User: How can a small helical protein grip a surface that mixes exposed aromatic rings with charged and polar groups? The target is the chi subunit of DNA polymerase III from a gammaproteobacterium.

Target sequence: MSTQVEFLLLKSNEQWSATAIESLNKLYAQYERVLVVSENRQQLQQLDELLWHNSAKQFVPYSLDSECYSNSTSVLLTDAQPLKRRYNALLNIGAKMSQNPEQFRSIIELVSIDENDKEQARMHYKHYRHLGFQISHQQLD

Starting minibinder: LEELERRFARRFGGRTLEEIRENEEARAEYLELLEELRKAYRRESGSSSSSSFRSYMSSLFSRFLR

Computed backbone of the complex, before any changes:
């Protein structure tokens, strides 16, 4: 079964928070074990703030990779790819592609309005096509 | 599910979410218990609806947290 990849194309920076939360909830509901990746730790910190403030509403069990008990939860926020644990789905909120994307059943990539991010997403698209993944995209309203 | 609720009340009762967040071990235990509560809720209710689980958890929070 081939990996599914979805590119979510943001139309503004203001869409980032809602899109990240909705994407994570979707992946968690379907796959349970979800890796959230960004090479930018500030984005991981921002998502942590959003998830914690929403914990009375969303109740998603997540951890940052810097925490002592990060192996205990189904959702992990990280800037690196753990080699020993398997995750079923990837939410990529950063600009860099996963080194081993074939390990995931599903990948969602958020693409910002930044032209460098769009160029990186185009390169990710070509690589995923070469790997034979099923690719779709959605322009957000 | 009753036993998980008792653990939640014992570990976090009377605290705010910010107090739990400030302690790394407490934060981790809280997040692990959310996962266990979700699994147990799905088994006992027979429902996979996220809205029904969110309603259950909101009630639990109201009963035990500040």
């Amino acid at each position: 079964m081939s990996t599914q990849v979805e590119f979510l194309l943001l139309k503004s920076n203001e869409q980032w928070s809602a899109t990240a939360i909705e994407s994570l909830n979707k992946l968690y509901a379907q796959y349970e074990r979800v890796l959230v990746v960004s090479e930018n730790r500030q984005q991981l910190q921002q998502l942590d703030e959003l998830l914690w403030h929403n914990s009375a509403k969303q109740f998603v069990p997540y951890s940052l990779d810097s925490e002592c008990y990060s192996n205990s939860t189904s959702v992990l926020l990280t800037d690196a790819q753990p080699l020993k644990r398997r995750y079923n789905a990837l939410l990529n909120i950063g600009a860099k592609m996963s080194q081993n994307p074939e390990q995931f059943r599903s990948i969602i990539e958020l693409v910002s309005i930044d032209e460098n991010d769009k160029e990186q997403a185009r390169m990710h698209y070509k690589h995923y096509r070469h790997l034979g993944f099923q690719i779709s995209h959605q322009q957000l309203d | 599910l009753e036993e998980l609720e008792r653990r939640f009340a014992r570990r976090f009762g009377g605290r705010t979410l910010e107090e739990i967040r400030e302690n790394e071990e407490a934060r981790a235990e809280y997040l692990e218990l959310l996962e266990e509560l979700r699994k147990a809720y799905r088994r006992e209710s027979g429902s996979s609806s996220s809205s029904s689980f969110r309603s259950y958890m909101s009630s639990l929070f109201s009963r035990f947290l500040r």

Expert: It has to cover the rings without stranding polar groups away from water. All structures and outcomes here are computed, not measured.

User: What does p.Glu18Gln do in the binder's second helix?

Expert: It scores about level with the start, which remains the baseline. Glu18 only grazes target Trp52, and glutamine finds no lasting partner. Binder Arg21 loses its salt bridge to target Glu49 at no evident cost.

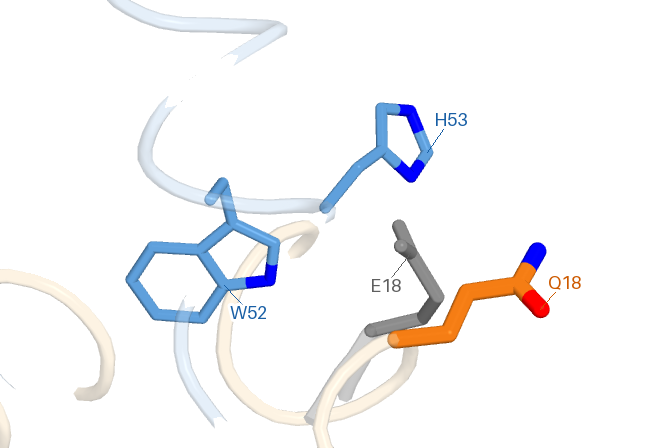
p.Glu18Gln near target Trp52 and His53, with the old side chain gray, the new one orange and target residues blue. Here and below, any dashes link polar atoms that lie close in one sampled model; the description keeps to bonds found in a majority of the models.

User: And p.Phe61Gln, in helix 4?

Expert: Predicted binding is essentially unchanged, so the baseline stays. Phenylalanine rests against target Ala56 and Phe59, while glutamine keeps only Phe59. The ring seems dispensable.

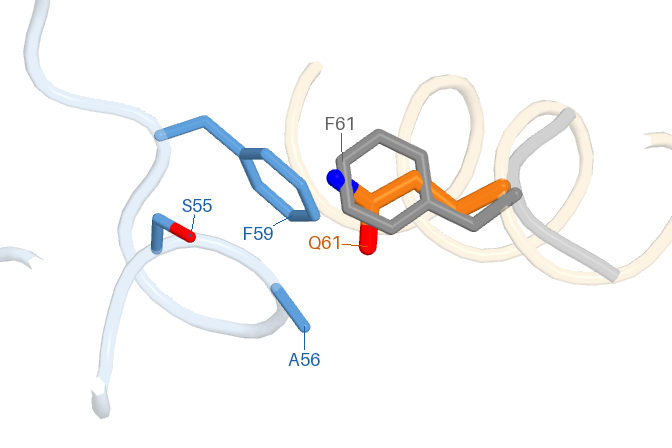
p.Phe61Gln near target Ala56 and Phe59.

User: What about p.Ser58Trp, on the same helix?

Expert: The prediction is a tie, and it is not kept. Serine hardly reaches the target, whereas tryptophan lies against target Ala56, Lys57 and Phe59 and hydrogen-bonds to the Ala56 backbone. Extra contact alone guarantees nothing.

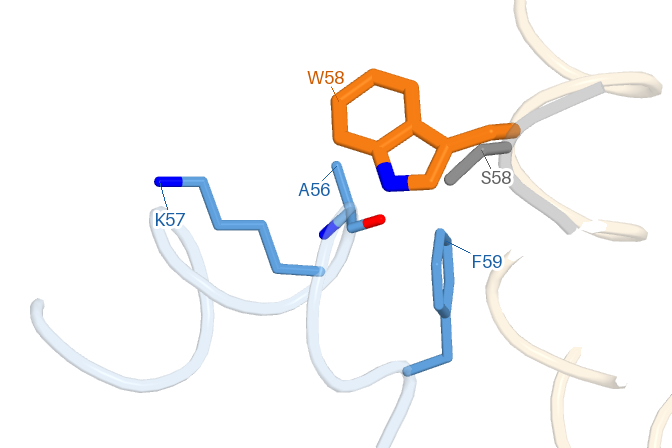
p.Ser58Trp near target Ala56, Lys57 and Phe59.

User: How does p.Glu32Leu fare in helix 3?

Expert: It is predicted to boost binding and becomes the baseline. Glutamate hydrogen-bonds to target Ser72. Leucine gives up that bond but touches both Ser72 and target Tyr69, and covering the ring with a nonpolar group probably pays more.

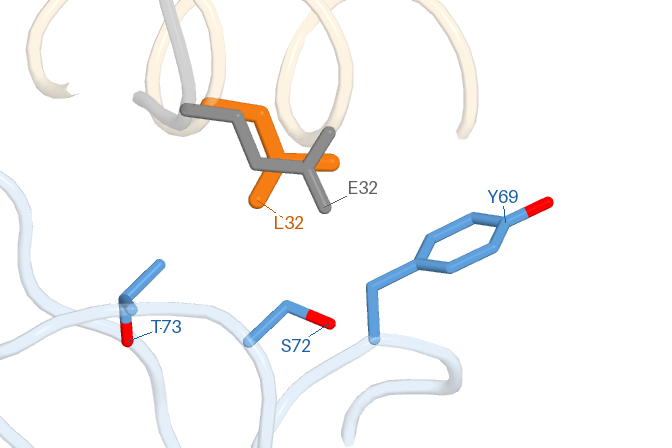
p.Glu32Leu near target Tyr69 and Ser72.

User: Next, p.Leu34Trp + p.Phe61Leu?

Expert: The pair scores below the baseline. Binder Leu34, in helix 3, spans target Phe59 and Pro61, but tryptophan reaches only Phe59. Binder Leu61 keeps target Ala56 and loses Phe59, and binder Arg42 loses its salt bridge to target Glu32. Neither replacement can be blamed alone.

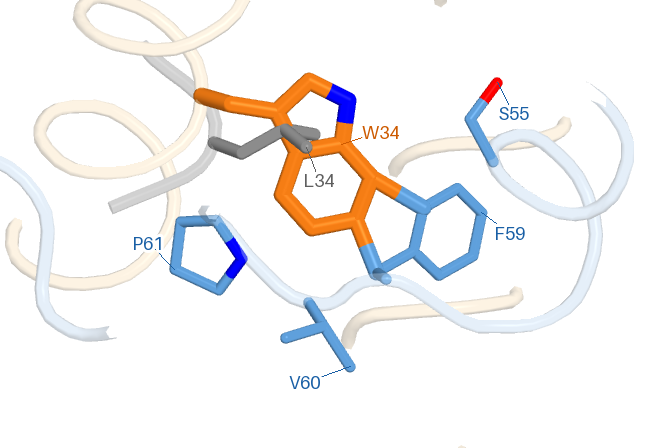
p.Leu34Trp near target Phe59 and Pro61.

User: What happens with p.Arg21Phe, in helix 2?

Expert: It is a far poorer predicted binder, with no reliable placement on the target. Arginine pairs with target Asp48 and Glu49 while lying against Trp52. Phenylalanine could cover a ring but cannot pair with acids, which likely explains the loss.

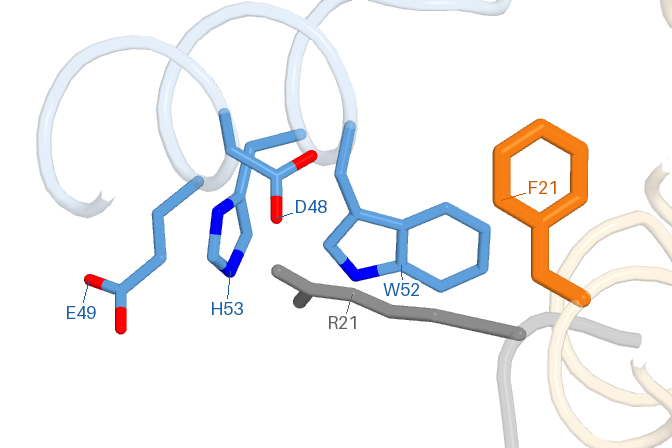
p.Arg21Phe near target Asp48, Glu49 and Trp52.

User: And p.Leu32Asp + p.Glu35Leu, both in helix 3?

Expert: Together they come out behind in the prediction. Aspartate loses leucine's hold on target Tyr69 and Ser72. Binder Leu35 touches target Pro61 and Ser72 but cannot make glutamate's hydrogen bonds to the side chain and backbone of target Ser74. Either loss could matter.

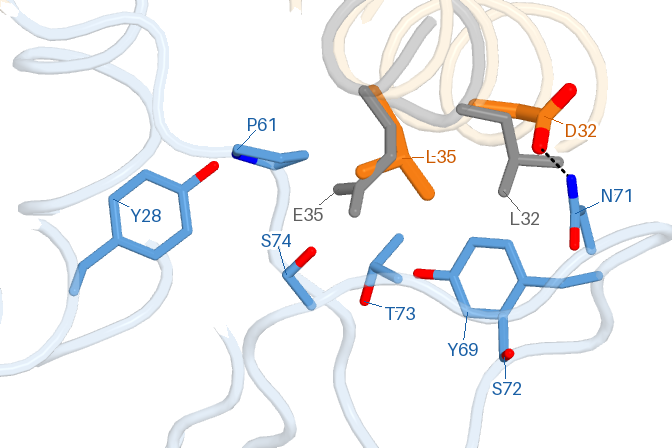
p.Leu32Asp + p.Glu35Leu near target Pro61, Tyr69, Ser72 and Ser74.

User: What of p.Glu35Val + p.Arg54Gln + p.Met57Arg?

Expert: This is computed to be strongly unfavorable, and no dependable complex emerges. Valine cannot hydrogen-bond to target Ser74, and the other replacements alter two helix 4 residues lying against target Phe59. Their effects cannot be separated.

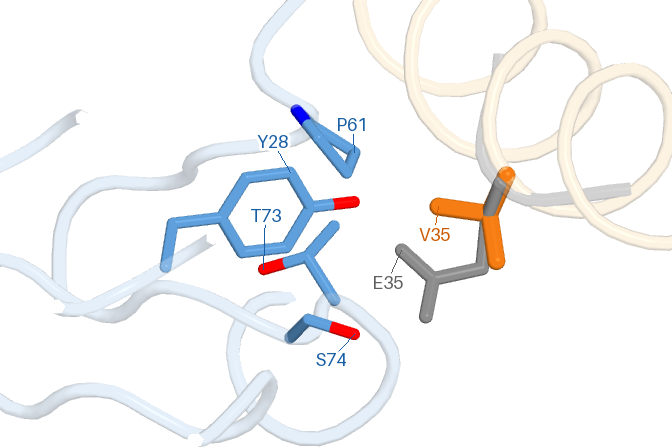
p.Glu35Val laid onto the baseline pose, near target Pro61 and Ser74.

User: How about p.Glu24Gln + p.Ala28His, in helix 3?

Expert: They are predicted to diminish binding. Previously free position 24 now brushes target Ser66, Glu67 and Cys68, and histidine, like alanine, meets target Tyr69. Binder Leu34 loses target Pro61, so added bulk may nudge the helix.

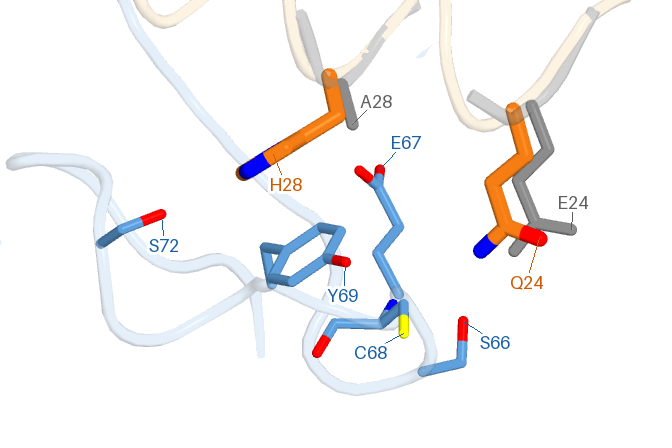
p.Glu24Gln + p.Ala28His near target Glu67, Cys68 and Tyr69.

User: What does p.Leu31Gln do on that helix?

Expert: It scores above the baseline and is carried forward. Leucine sits against target Trp52 and Tyr62. Glutamine leaves Trp52, stays against Tyr62 and hydrogen-bonds to its backbone, plausibly satisfying a polar group that leucine cannot.

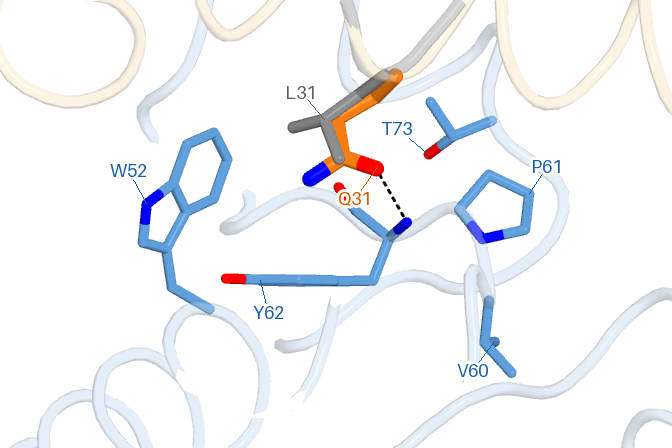
p.Leu31Gln near target Trp52 and Tyr62.

User: And p.Ile20Glu + p.Arg21Ala + p.Leu34Phe?

Expert: The trio falls far behind in the prediction, with no trustworthy pose. It replaces two side chains covering target Trp52, removes the Arg21 salt bridge to target Asp48, and enlarges the residue facing target Phe59 and Pro61. Any of these could contribute.

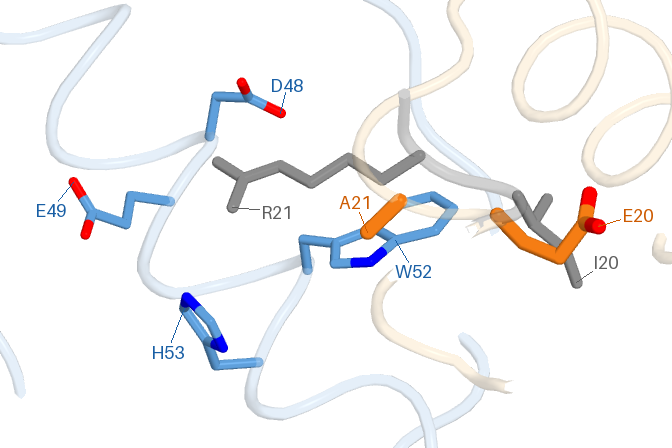
p.Ile20Glu + p.Arg21Ala laid onto the baseline pose, near target Asp48 and Trp52.

User: What about p.Ser47Asn, in a binder loop?

Expert: It scores much the same, so the baseline stands. Neither residue makes lasting contact with the target.

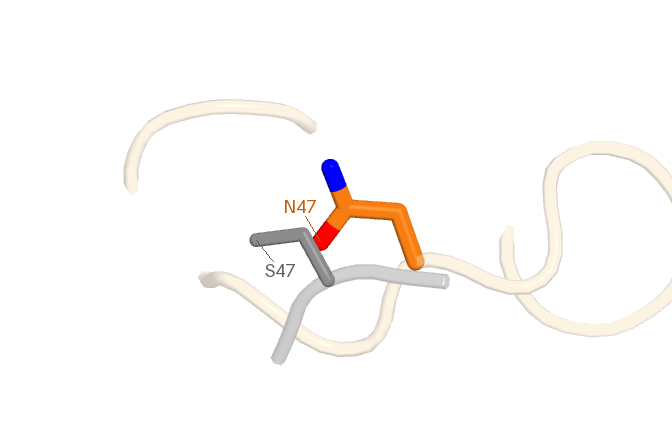
p.Ser47Asn, with no target residue close enough to draw.

User: And p.Leu34Tyr on its own?

Expert: It scores far below the baseline and cannot be placed with confidence. Leucine fits against target Phe59 and Pro61. All three aromatics tried here appear in losing designs, suggesting limited room, though only tyrosine is tested alone.

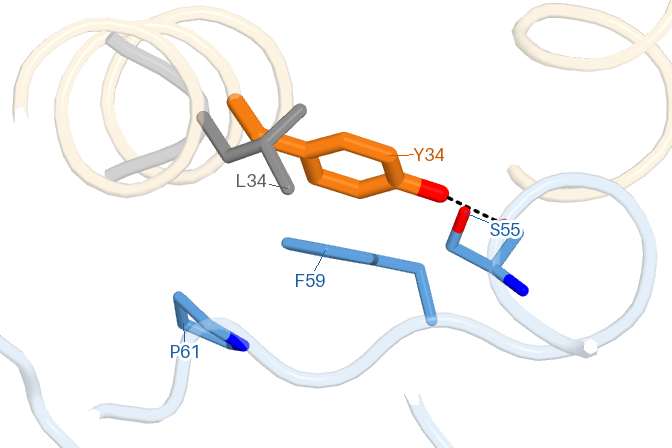
p.Leu34Tyr near target Phe59 and Pro61.

User: How does p.Arg27Asn + p.Leu32Gln fare?

Expert: It is predicted to diminish binding sharply, leaving the pose uncertain. Binder Arg27, in helix 3, bridges target Asp48 and Glu67 beside Trp52, which short, neutral asparagine is unlikely to imitate. The leucine covering target Tyr69 goes too, so the cause is not isolated.

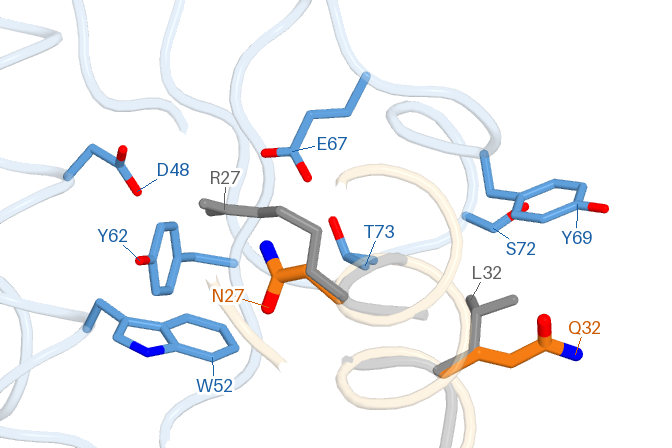
p.Arg27Asn + p.Leu32Gln laid onto the baseline pose, near target Asp48, Trp52, Glu67 and Tyr69.

User: What about p.Leu17Asn + p.Glu35Pro + p.Arg42Lys?

Expert: That is a much poorer predicted binder, and its pose shifts. Binder Asn17 retains the backbone hydrogen bond to target Trp52. However, proline loses the bonds to target Ser74 and may distort helix 3, while lysine fails to keep the salt bridge to target Glu32.

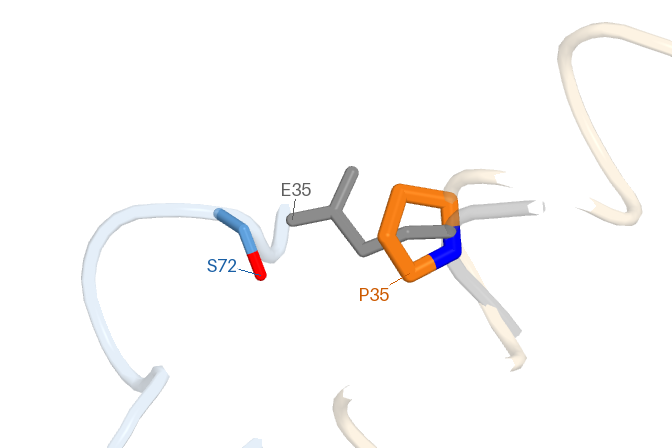
p.Glu35Pro near target Ser72, with the old binder laid onto the new pose.

User: And p.Tyr30Thr, in helix 3?

Expert: The computed effect is strongly unfavorable, with no convincing pose. Tyrosine lies against target Trp52, and threonine is probably too short to cover that broad ring.

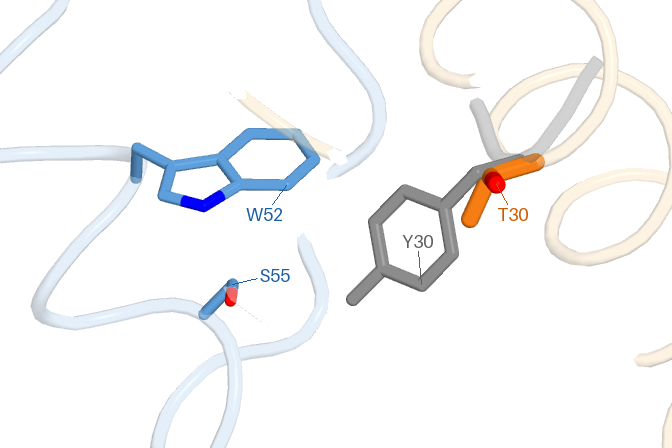
p.Tyr30Thr laid onto the baseline pose, near target Trp52.

User: What does p.Ser50Leu + p.Ser58Glu do in helix 4?

Expert: The pair comes out ahead in the prediction and joins the baseline. The serines make little or no contact, whereas leucine reaches target Tyr28 and Ala29, and glutamate leans on target Phe59. Binder Arg54 also gains hydrogen bonds to target Gln58. The wider nonpolar contact may help, but neither replacement is tested alone.

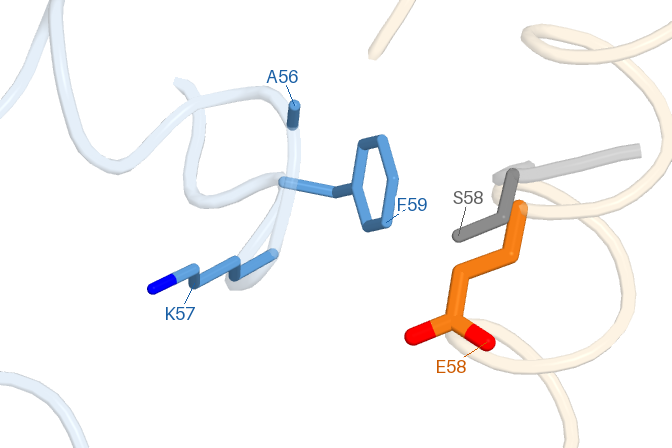
p.Ser58Glu near target Lys57 and Phe59.

User: And p.Arg42Tyr, in helix 3?

Expert: It scores below the baseline. Tyrosine loses the salt bridge to target Glu32 and finds no other partner. Binder Arg38 takes over the pairing, but binder Glu35 now sits near that acid and may repel it, and binder Leu50 loses target Tyr28.

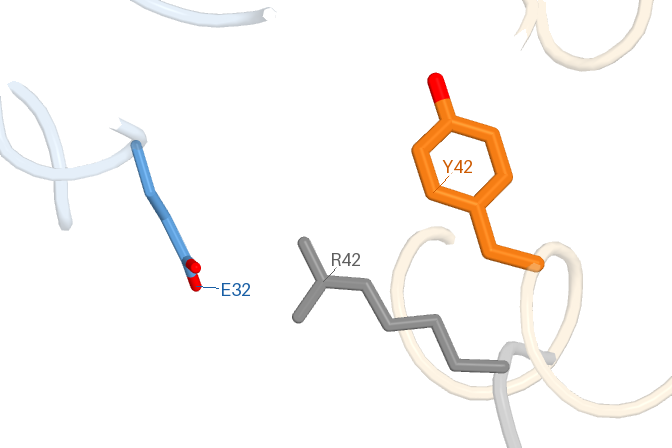
p.Arg42Tyr near target Glu32.

User: What about p.Ser52Ala + p.Arg54Asp + p.Phe61Asp, all in helix 4?

Expert: These are computed to be favorable, and all are kept. Binder position 52 stays clear of the target. Binder Asp54 trades arginine's hydrogen bonds with target Asn25 and Gln58 for one to the backbone of target Phe59, which binder Asp61 only skims. Binder Arg38 gains a salt bridge to target Glu32, though binder Glu35 also nears that acid. The contacts do not clearly explain the gain.

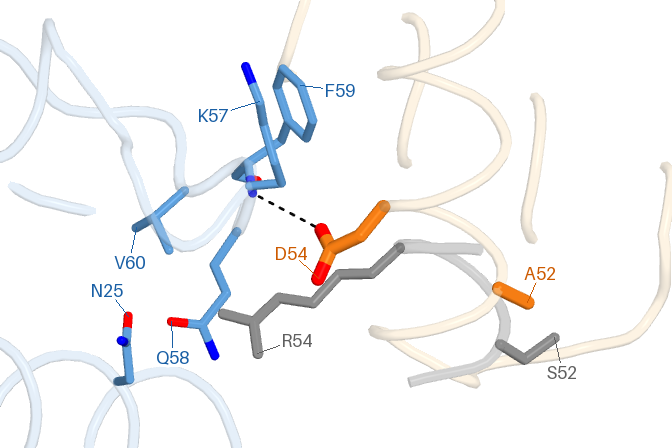
p.Ser52Ala + p.Arg54Asp near target Asn25, Gln58 and Phe59.

User: Which design is best overall?

Expert: This latest baseline, which has a confidently modelled interface and is a far better predicted binder than the start. It carries p.Leu31Gln + p.Glu32Leu + p.Ser50Leu + p.Ser52Ala + p.Arg54Asp + p.Ser58Glu + p.Phe61Asp.

Final sequence: LEELERRFARRFGGRTLEEIRENEEARAEYQLLLEELRKAYRRESGSSSLSAFDSYMESLDSRFLR

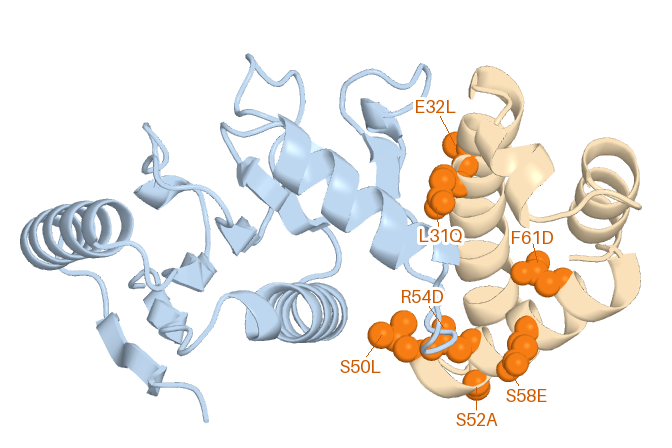
The final complex, with the target pale blue, the binder pale orange and changed side chains as orange spheres.

User: So what does this target want from a binder?

Expert: The predictions favor surrounding target Trp52 with binder Ile20, Tyr30, Arg21 and Arg27, whose positive charges also pair with nearby acids. Along helix 3, they favor glutamine at 31 for the target Tyr62 backbone, leucine at 32 for target Tyr69, leucine at 34 for target Phe59 and Pro61, and arginine at 42 for target Glu32.

Evidence for Ile20 and Arg27 comes only from combined replacements. The same holds for Glu35 bonding to target Ser74, Leu50 covering target Tyr28, and Asp54 and Glu58 beside target Phe59. Binder positions 18, 47 and 61 appear tolerant. The predictions argue against removing the arginines at 21 and 42, shrinking Tyr30, or putting an aromatic ring at 34.